The target was the kappa-fimbriae regulatory protein from Edwardsiella.

Target sequence: MDKRIPLRSGISHFTAATRKKGRLCSGDLSENQFWLLVEISPISSEKIIDAMWEYLILGHTRKEICERIGVSNGYLSTSLGRLSYIHHIVSCLAGYYKT

Starting nanobody, numbered sequentially along the chain: QVQLVESGGGLVQAGDSLRLSCAASGRPLSHYNVGWFRQALGKEREFVAVILRIGGDTYYTDSVKGRFTISRDNAKNTVYLQMNSLKPEDTAVYYCARALKGGLFGIPYEETYDYWGQGTQVTVSS

The predicted pose of the binder on its target:
């Protein structure tokens, strides 16, 4: 029947329209989704984009990526957070554009 | 270090075909939009074709639609421009370029391309 929107201060019920800001992990995105999110993001460094690709698409560890690519763990963590926030916002927008 | 190398240019007769190649070292071209531009003597460089990383969509300038086909071979890290039914007005230096982000509606503005090849000459005699 009807879905309920949970109160902000507590978690009682979830619907597709009221989701927590998601943390992206390996396996969450298709390749096309990754590039779409990057496209609309302010992120433009090739190195950090390669690092996020290795983490989210290839499933490499942060340690491996930071050592190989030469980005700091803090920079990678911040950039993943930006992409995760954009993903969350896009998920919220999706209901306005389909069916 | 990024390097784009065009090849396959040459002198041909009107009606002939050529295939240009854009081979890359370094990062995979599949992670970028890749475009072809051309510059005829005394003219400004103009857009010819682009293949987008998202969905592999292709776009062409009107004067080459139906005659030119852009394609990508990810295993070889190479983008091709198949040029059929060549005309004297196709005579130009052809440049390969890549862009990290798209332009308006996938239309490639030159300023979005961050790396350019050295170019390959195509000459079409009548």
């Amino acid at each position: 029947m009807d879905k309920r929107i949970p109160l902000r201060s507590g978690i009682s019920h979830f619907t597709a329209a009221t989701r927590k800001k998601g943390r992206l992990c390996s396996g969450d995105l298709s390749e096309n989704q990754f590039w779409l999110l990057v496209e609309i993001s302010p992120i433009s460094s090739e190195k950090i984009i390669d690092a996020m690709w290795e983490y989210l698409i290839l499933g490499h560890t942060r340690k491996e990526i930071c050592e190989r690519i030469g980005v700091s763990n803090g920079y990678l963590s911040t950039s993943l957070g930006r992409l995760s926030y954009i993903h969350h916002i896009v998920s919220c927008l999706a209901g306005y554009y389909k069916t | 270090q990024v390097q784009l190398v065009e090849s396959g240019g040459g002198l041909v007769q009107a009606g002939d075909s050529l295939r240009l190649s854009c081979a890359a070292s370094g990062r995979p071209l599949s992670h970028y939009n890749v475009g072809w531009f051309r510059q005829a003597l005394g003219k400004e460089r103009e857009f010819v074709a682009v293949i987008l990383r998202i969905g592999g969509d292709t776009y062409y300038t009107d004067s080459v639609k139906g005659r030119f086909t852009i394609s990508r071979d990810n295993a070889k890290n190479t983008v091709y421009l198949q040029m059929n039914s060549l005309k004297p007005e196709d005579t130009a230096v052809y440049y390969c370029a890549r862009a990290l982000k798209g332009g308006l509606f996938g239309i490639p503005y030159e300023e979005t391309y961050d790396y350019w090849g050295q170019g390959t000459q195509v000459t079409v005699s009548s």

Nothing here was measured; every structure and every effect on binding was predicted.

## Step 1: Positions 31 and 102

Swapping the binder's H to L at position 31 and G to N at position 102 was predicted to weaken binding. In CDR1, H31 had rested against target W35 and W53, while in CDR3 the G102 backbone had hydrogen-bonded to target E39. The variant could not be placed reliably, leaving either swap suspect.

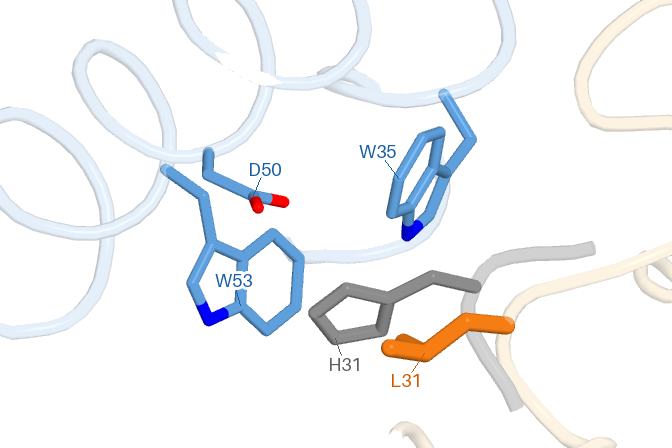
H to L at position 31 near target W35, D50 and W53, with the old side chain gray, the new one orange and target residues blue. Dashes in these pictures mark polar contacts in a single prediction; the text follows the consensus of the predictions, so the two can differ.

## Step 2: Positions 55 and 100

With G to M at position 55 and L to S at position 100, predicted binding went up, and both swaps entered the parent sequence. In CDR2, M55 lay against target N32 and L36, where glycine had only grazed N32. S100 gave up leucine's packing on target S44, E46 and I49, and binder K101 lost its bonds to the target's V38 and S41 backbone. The added CDR2 packing may have outweighed these losses.

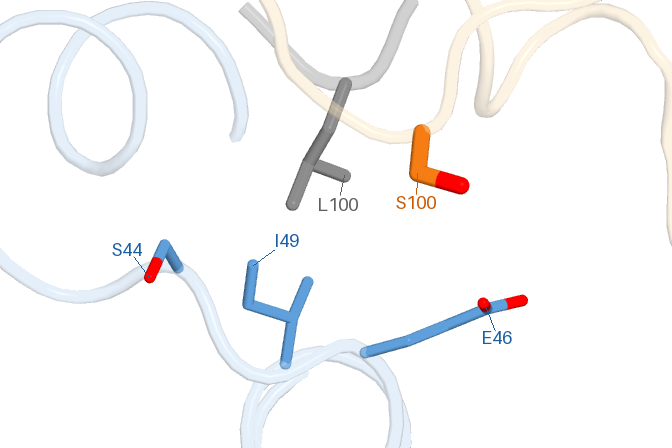
L to S at position 100, with target S44, E46 and I49.

## Step 3: Positions 27 and 53

Within the binder, R to S at position 27 and R to M at position 53 sharply decreased predicted affinity. R27 had formed salt bridges with target E46 and D50, and R53 had leaned on target W35. No dependable complex emerged, perhaps because this acidic surface needed the positive charges.

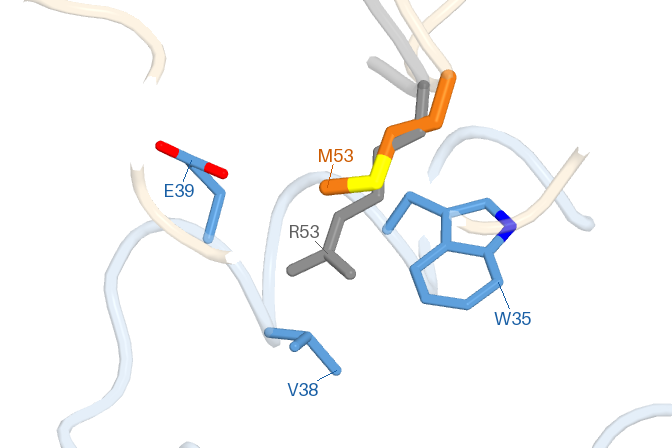
R to M at position 53, with target W35, V38 and E39.

## Step 4: Positions 53, 103 and 104

For R to L at position 53, G to P at position 103 and L to I at position 104, modelled affinity sank far below the parent's. The binding geometry became uncertain. Besides removing R53 from target W35, the swaps put proline, which cannot donate a backbone hydrogen bond, where the G103 backbone had bonded to target E39.

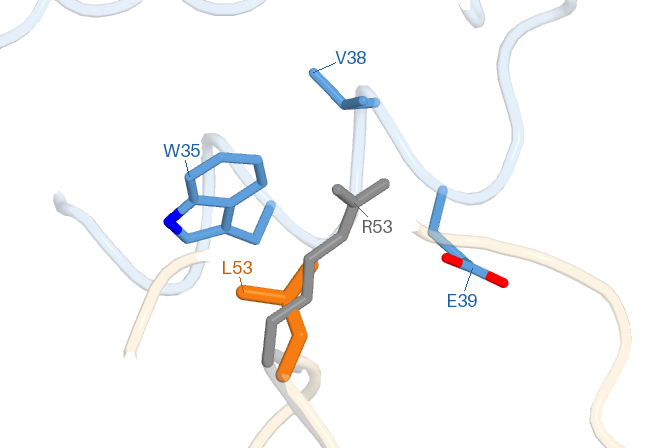
R to L at position 53, with target W35, V38 and E39.

## Step 5: Positions 28, 58 and 102

With P to R at position 28, T to I at position 58 and G to K at position 102, the predicted interaction was reinforced, and all three were kept. K102 packed along target V38 and E39 and hydrogen-bonded to the backbone of V38, S41 and I43, as binder K101 originally had. Backbone carbonyls at a helix end make a good home for a lysine's charge. R28 gained packing on target W53, while I58 made no lasting contact.

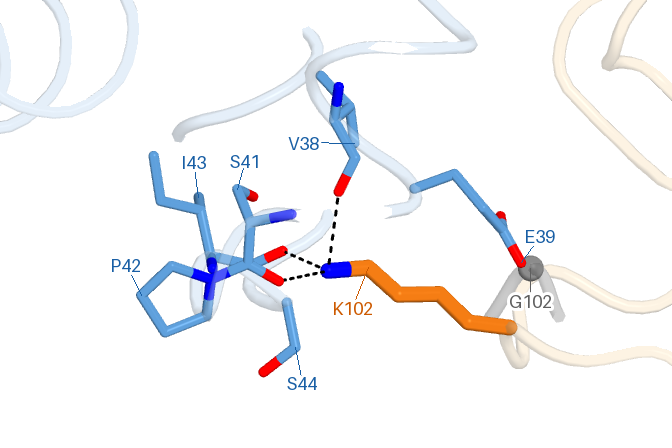
G to K at position 102, with target V38, E39, S41 and I43.

## Step 6: Positions 28 and 102

Against the parent sequence, R to N at position 28 with K to P at position 102 lost on predicted affinity. N28 no longer reached target W53, and proline could not replace the lysine's bonds to the target backbone. A salt bridge from binder R53 to target E39 apparently did not compensate.

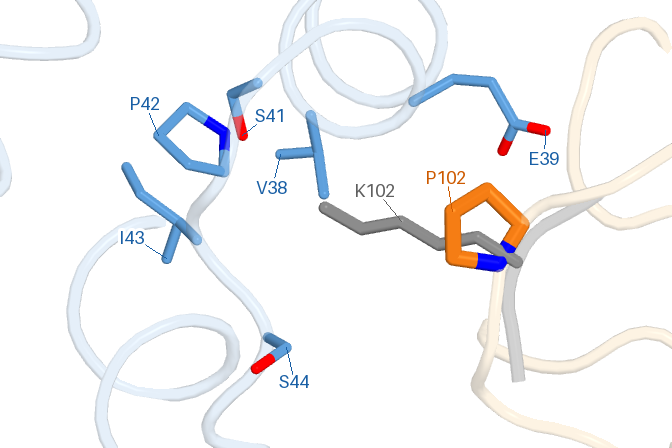
K to P at position 102, with target V38, E39, S41 and I43.

## Step 7: Positions 31 and 55

If tested, H to F at position 31 with M to T at position 55 was expected to finish far behind the parent sequence. No reliable placement was found. Phenylalanine offered a ring for target W35 and W53 but lacked histidine's polarity, and threonine was probably too short to reproduce methionine's packing on target N32 and L36.

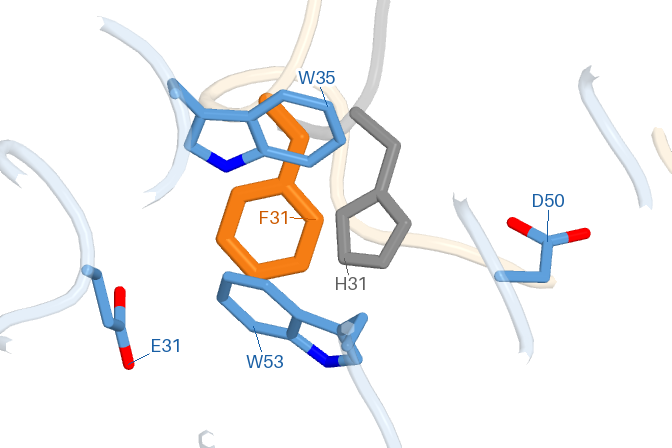
H to F at position 31, with target W35, D50 and W53.

## Step 8: Positions 28, 32 and 103

With R to M at position 28, Y to R at position 32 and G to S at position 103, computed binding went down. R32 traded tyrosine's hydrogen bond to target E46 for salt bridges with E46 and D50. However, M28 left target W53, and S103 lost the backbone bond to target E39. Extra charge pairing did not rescue the combination.

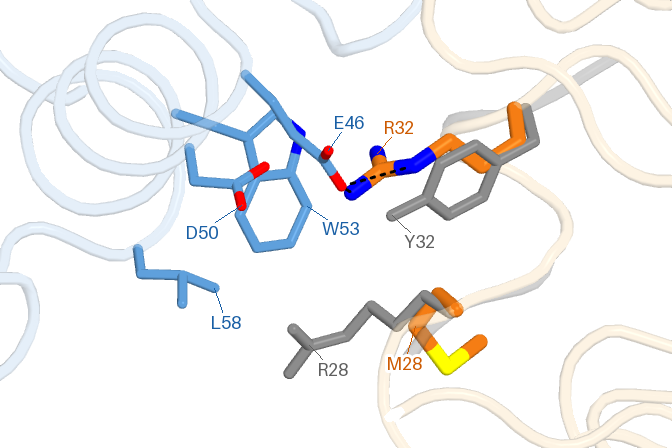
Y to R at position 32 and R to M at position 28, with target E46, D50 and W53.

## Step 9: Positions 32 and 100

Changing Y to L at position 32 and S to L at position 100 decreased predicted affinity. L32 lost both the packing and the hydrogen bond that tyrosine had made with target E46. L100 packed against that glutamate, but a hydrocarbon was probably a poor substitute for a polar partner.

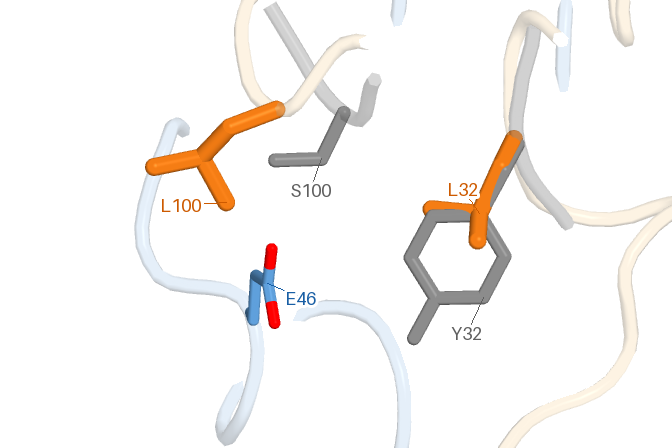
S to L at position 100 and Y to L at position 32, with target E46.

## Step 10: Positions 32, 54 and 102

For Y to F at position 32, I to W at position 54 and K to R at position 102, expected affinity fell far below the parent's. R102 kept lysine's contacts, and W54 extended isoleucine's packing from target W35 to L36 and E39. F32, lacking the hydroxyl, lost its hydrogen bond to target E46. That was the clearest loss, though the contacts hardly explained so large a drop.

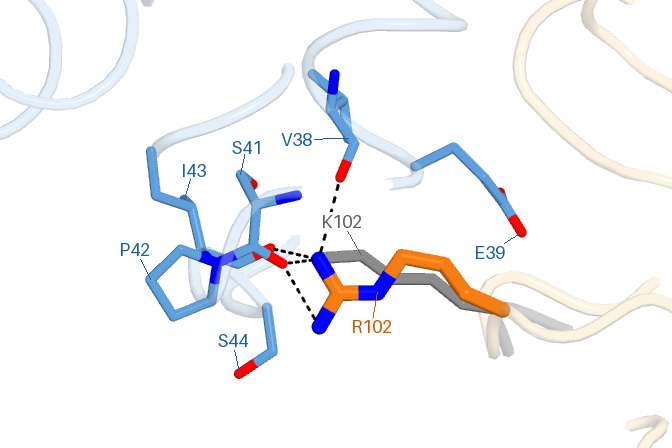
K to R at position 102, with target V38, E39, S41 and I43.

## Step 11: Positions 27, 30 and 100

With R to Y at position 27, S to D at position 30 and S to A at position 100, the modelled interaction was undermined. Y27 forfeited the salt bridges to target E46 and D50, and D30 brought a negative charge near target E31. Both plausibly hurt, despite A100 packing on target E46.

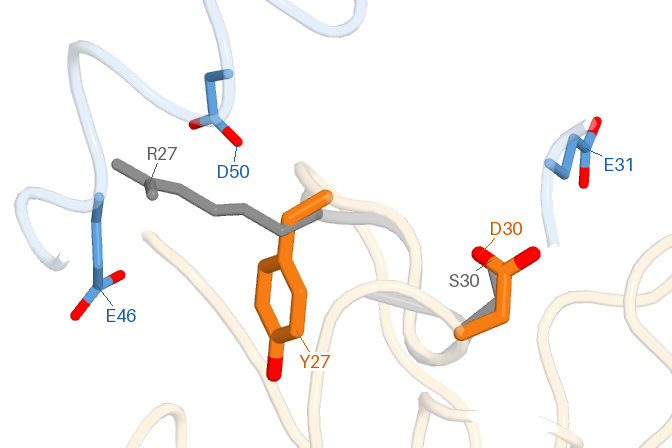
R to Y at position 27 and S to D at position 30, with target E31, E46 and D50.

## Step 12: Positions 27, 52 and 98

Against the parent sequence, R to K at position 27, L to R at position 52 and R to F at position 98 together won on predicted affinity and were carried forward. K27 held target E46 but released D50. R52 bridged to target E39, where leucine had made no contact. F98 gave up only a glancing touch on target E46, and binder Y115 gained a hydrogen bond there. The new polar contacts may explain the gain.

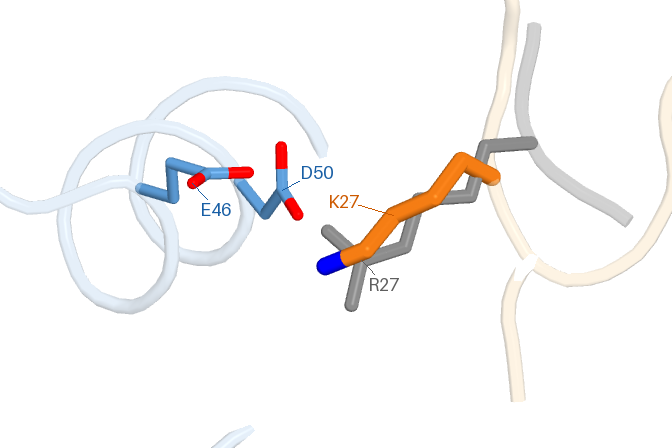
R to K at position 27, with target E46 and D50.

## Step 13: Positions 54 and 110

The variant with I to V at position 54 and E to P at position 110 was expected to come out ahead, and it became the parent sequence. Isoleucine had by then been packing only on target E39, whereas valine also settled against W35 and L36. Position 110 stayed clear of the target, although removing an acid could have helped indirectly.

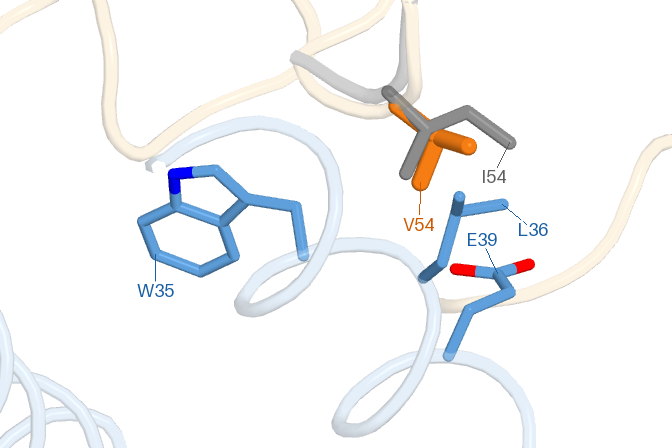
I to V at position 54, with target W35, L36 and E39.

## Step 14: Positions 30, 102 and 115

With S to F at position 30, K to I at position 102 and Y to R at position 115, predicted binding dropped steeply. I102 lost the bonds to the target backbone, which binder K101 only partly took over. F30 packed on target W53, but binder R28 lost its hold on W53 and E54, and binder G103 its bond to E39. R115 exchanged tyrosine's contacts with target E46 for a salt bridge, apparently too little in return.

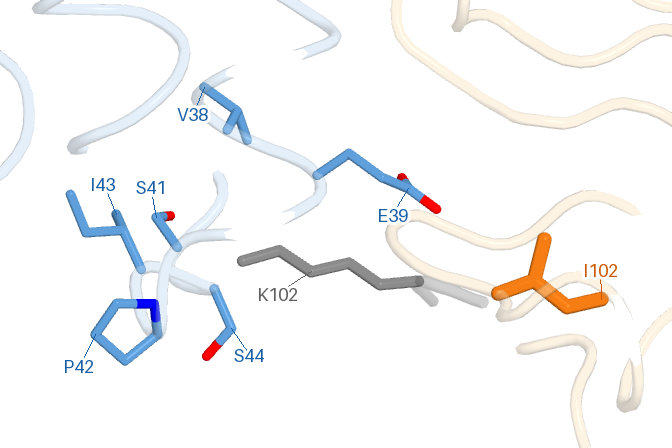
K to I at position 102, with target V38, E39, S41 and I43.

## Step 15: Positions 54, 57 and 102

Changing V to I at position 54, D to E at position 57 and K to G at position 102 lowered computed affinity. I54 touched the same target residues as valine, and position 57 remained outside the interface. Losing the lysine's backbone bonds was the likeliest cause, along with the links from binder G103 to target E39 and binder R28 to target E54.

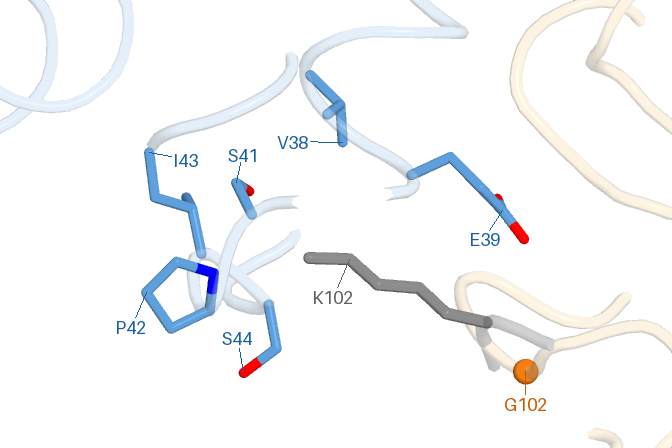
K to G at position 102, with target V38, E39, S41 and I43.

## Step 16: Positions 31, 100 and 115

For H to W at position 31, S to T at position 100 and Y to P at position 115, predicted affinity sank far below the parent's. W31 still packed on target W35 and W53 but lost histidine's hydrogen bond to D50. T100 bonded to target E46 as P115 let go of it. Binder K27 and R28 also lost their contacts, suggesting that the bulkier ring disturbed CDR1.

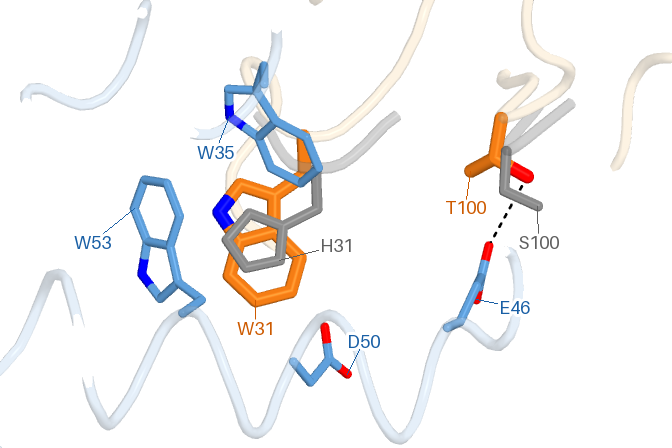
H to W at position 31 and S to T at position 100, with target W35, E46, D50 and W53.

## Step 17: Positions 52 and 53

With R to T at position 52 and R to M at position 53, the predicted interaction was severely undermined. The swaps removed the arginines that had bridged to target E39 and rested on target W35, and no trustworthy complex remained. Every variant replacing R53 had this result, though each carried other swaps.

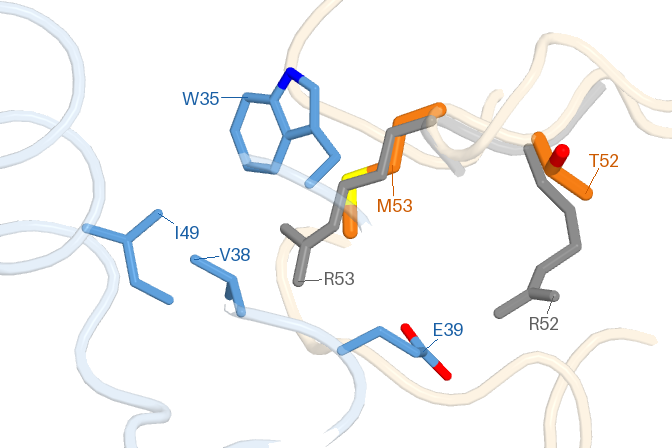
R to M at position 53 and R to T at position 52, with target W35, V38 and E39.

## What the target wanted

The best design came from step 13, with a confidently modelled interface and predicted binding far better than the start's.

Final sequence: QVQLVESGGGLVQAGDSLRLSCAASGKRLSHYNVGWFRQALGKEREFVAVIRRVMGDIYYTDSVKGRFTISRDNAKNTVYLQMNSLKPEDTAVYYCAFASKKGLFGIPYPETYDYWGQGTQVTVSS

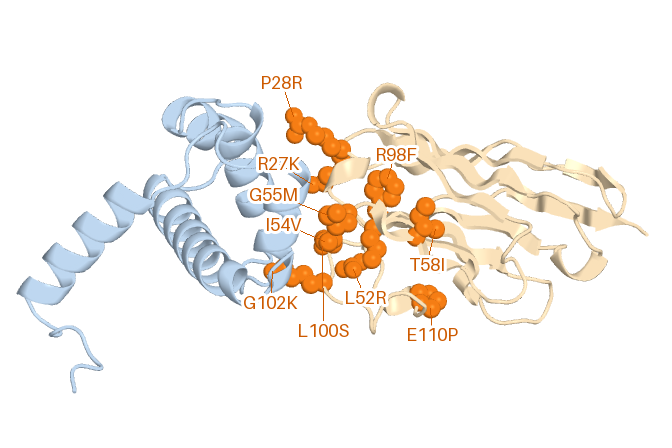
The final complex, with the target pale blue, the binder pale orange and side chains that differ from the start as orange spheres.

Since swaps always came in groups, individual preferences remained inferences. The predictions favored positive charges on this acidic surface: binder K27 at target E46, R28 at E54, R52 at E39, and K102 reaching the backbone of V38, S41 and I43. They also favored tyrosines at binder positions 32 and 115 to hydrogen-bond with target E46, and glycine at 103 for its backbone bond to E39.

The target's W35 and W53 were best served by binder H31, which also bonded to D50, flanked by R53 on W35 and R28 on W53. Modest hydrophobic side chains, binder V54 and M55, suited the patch around target L36. The predictions argued against stripping away the basic residues, adding an acid near target E31, replacing the tyrosines, or putting a larger, greasier ring at position 31.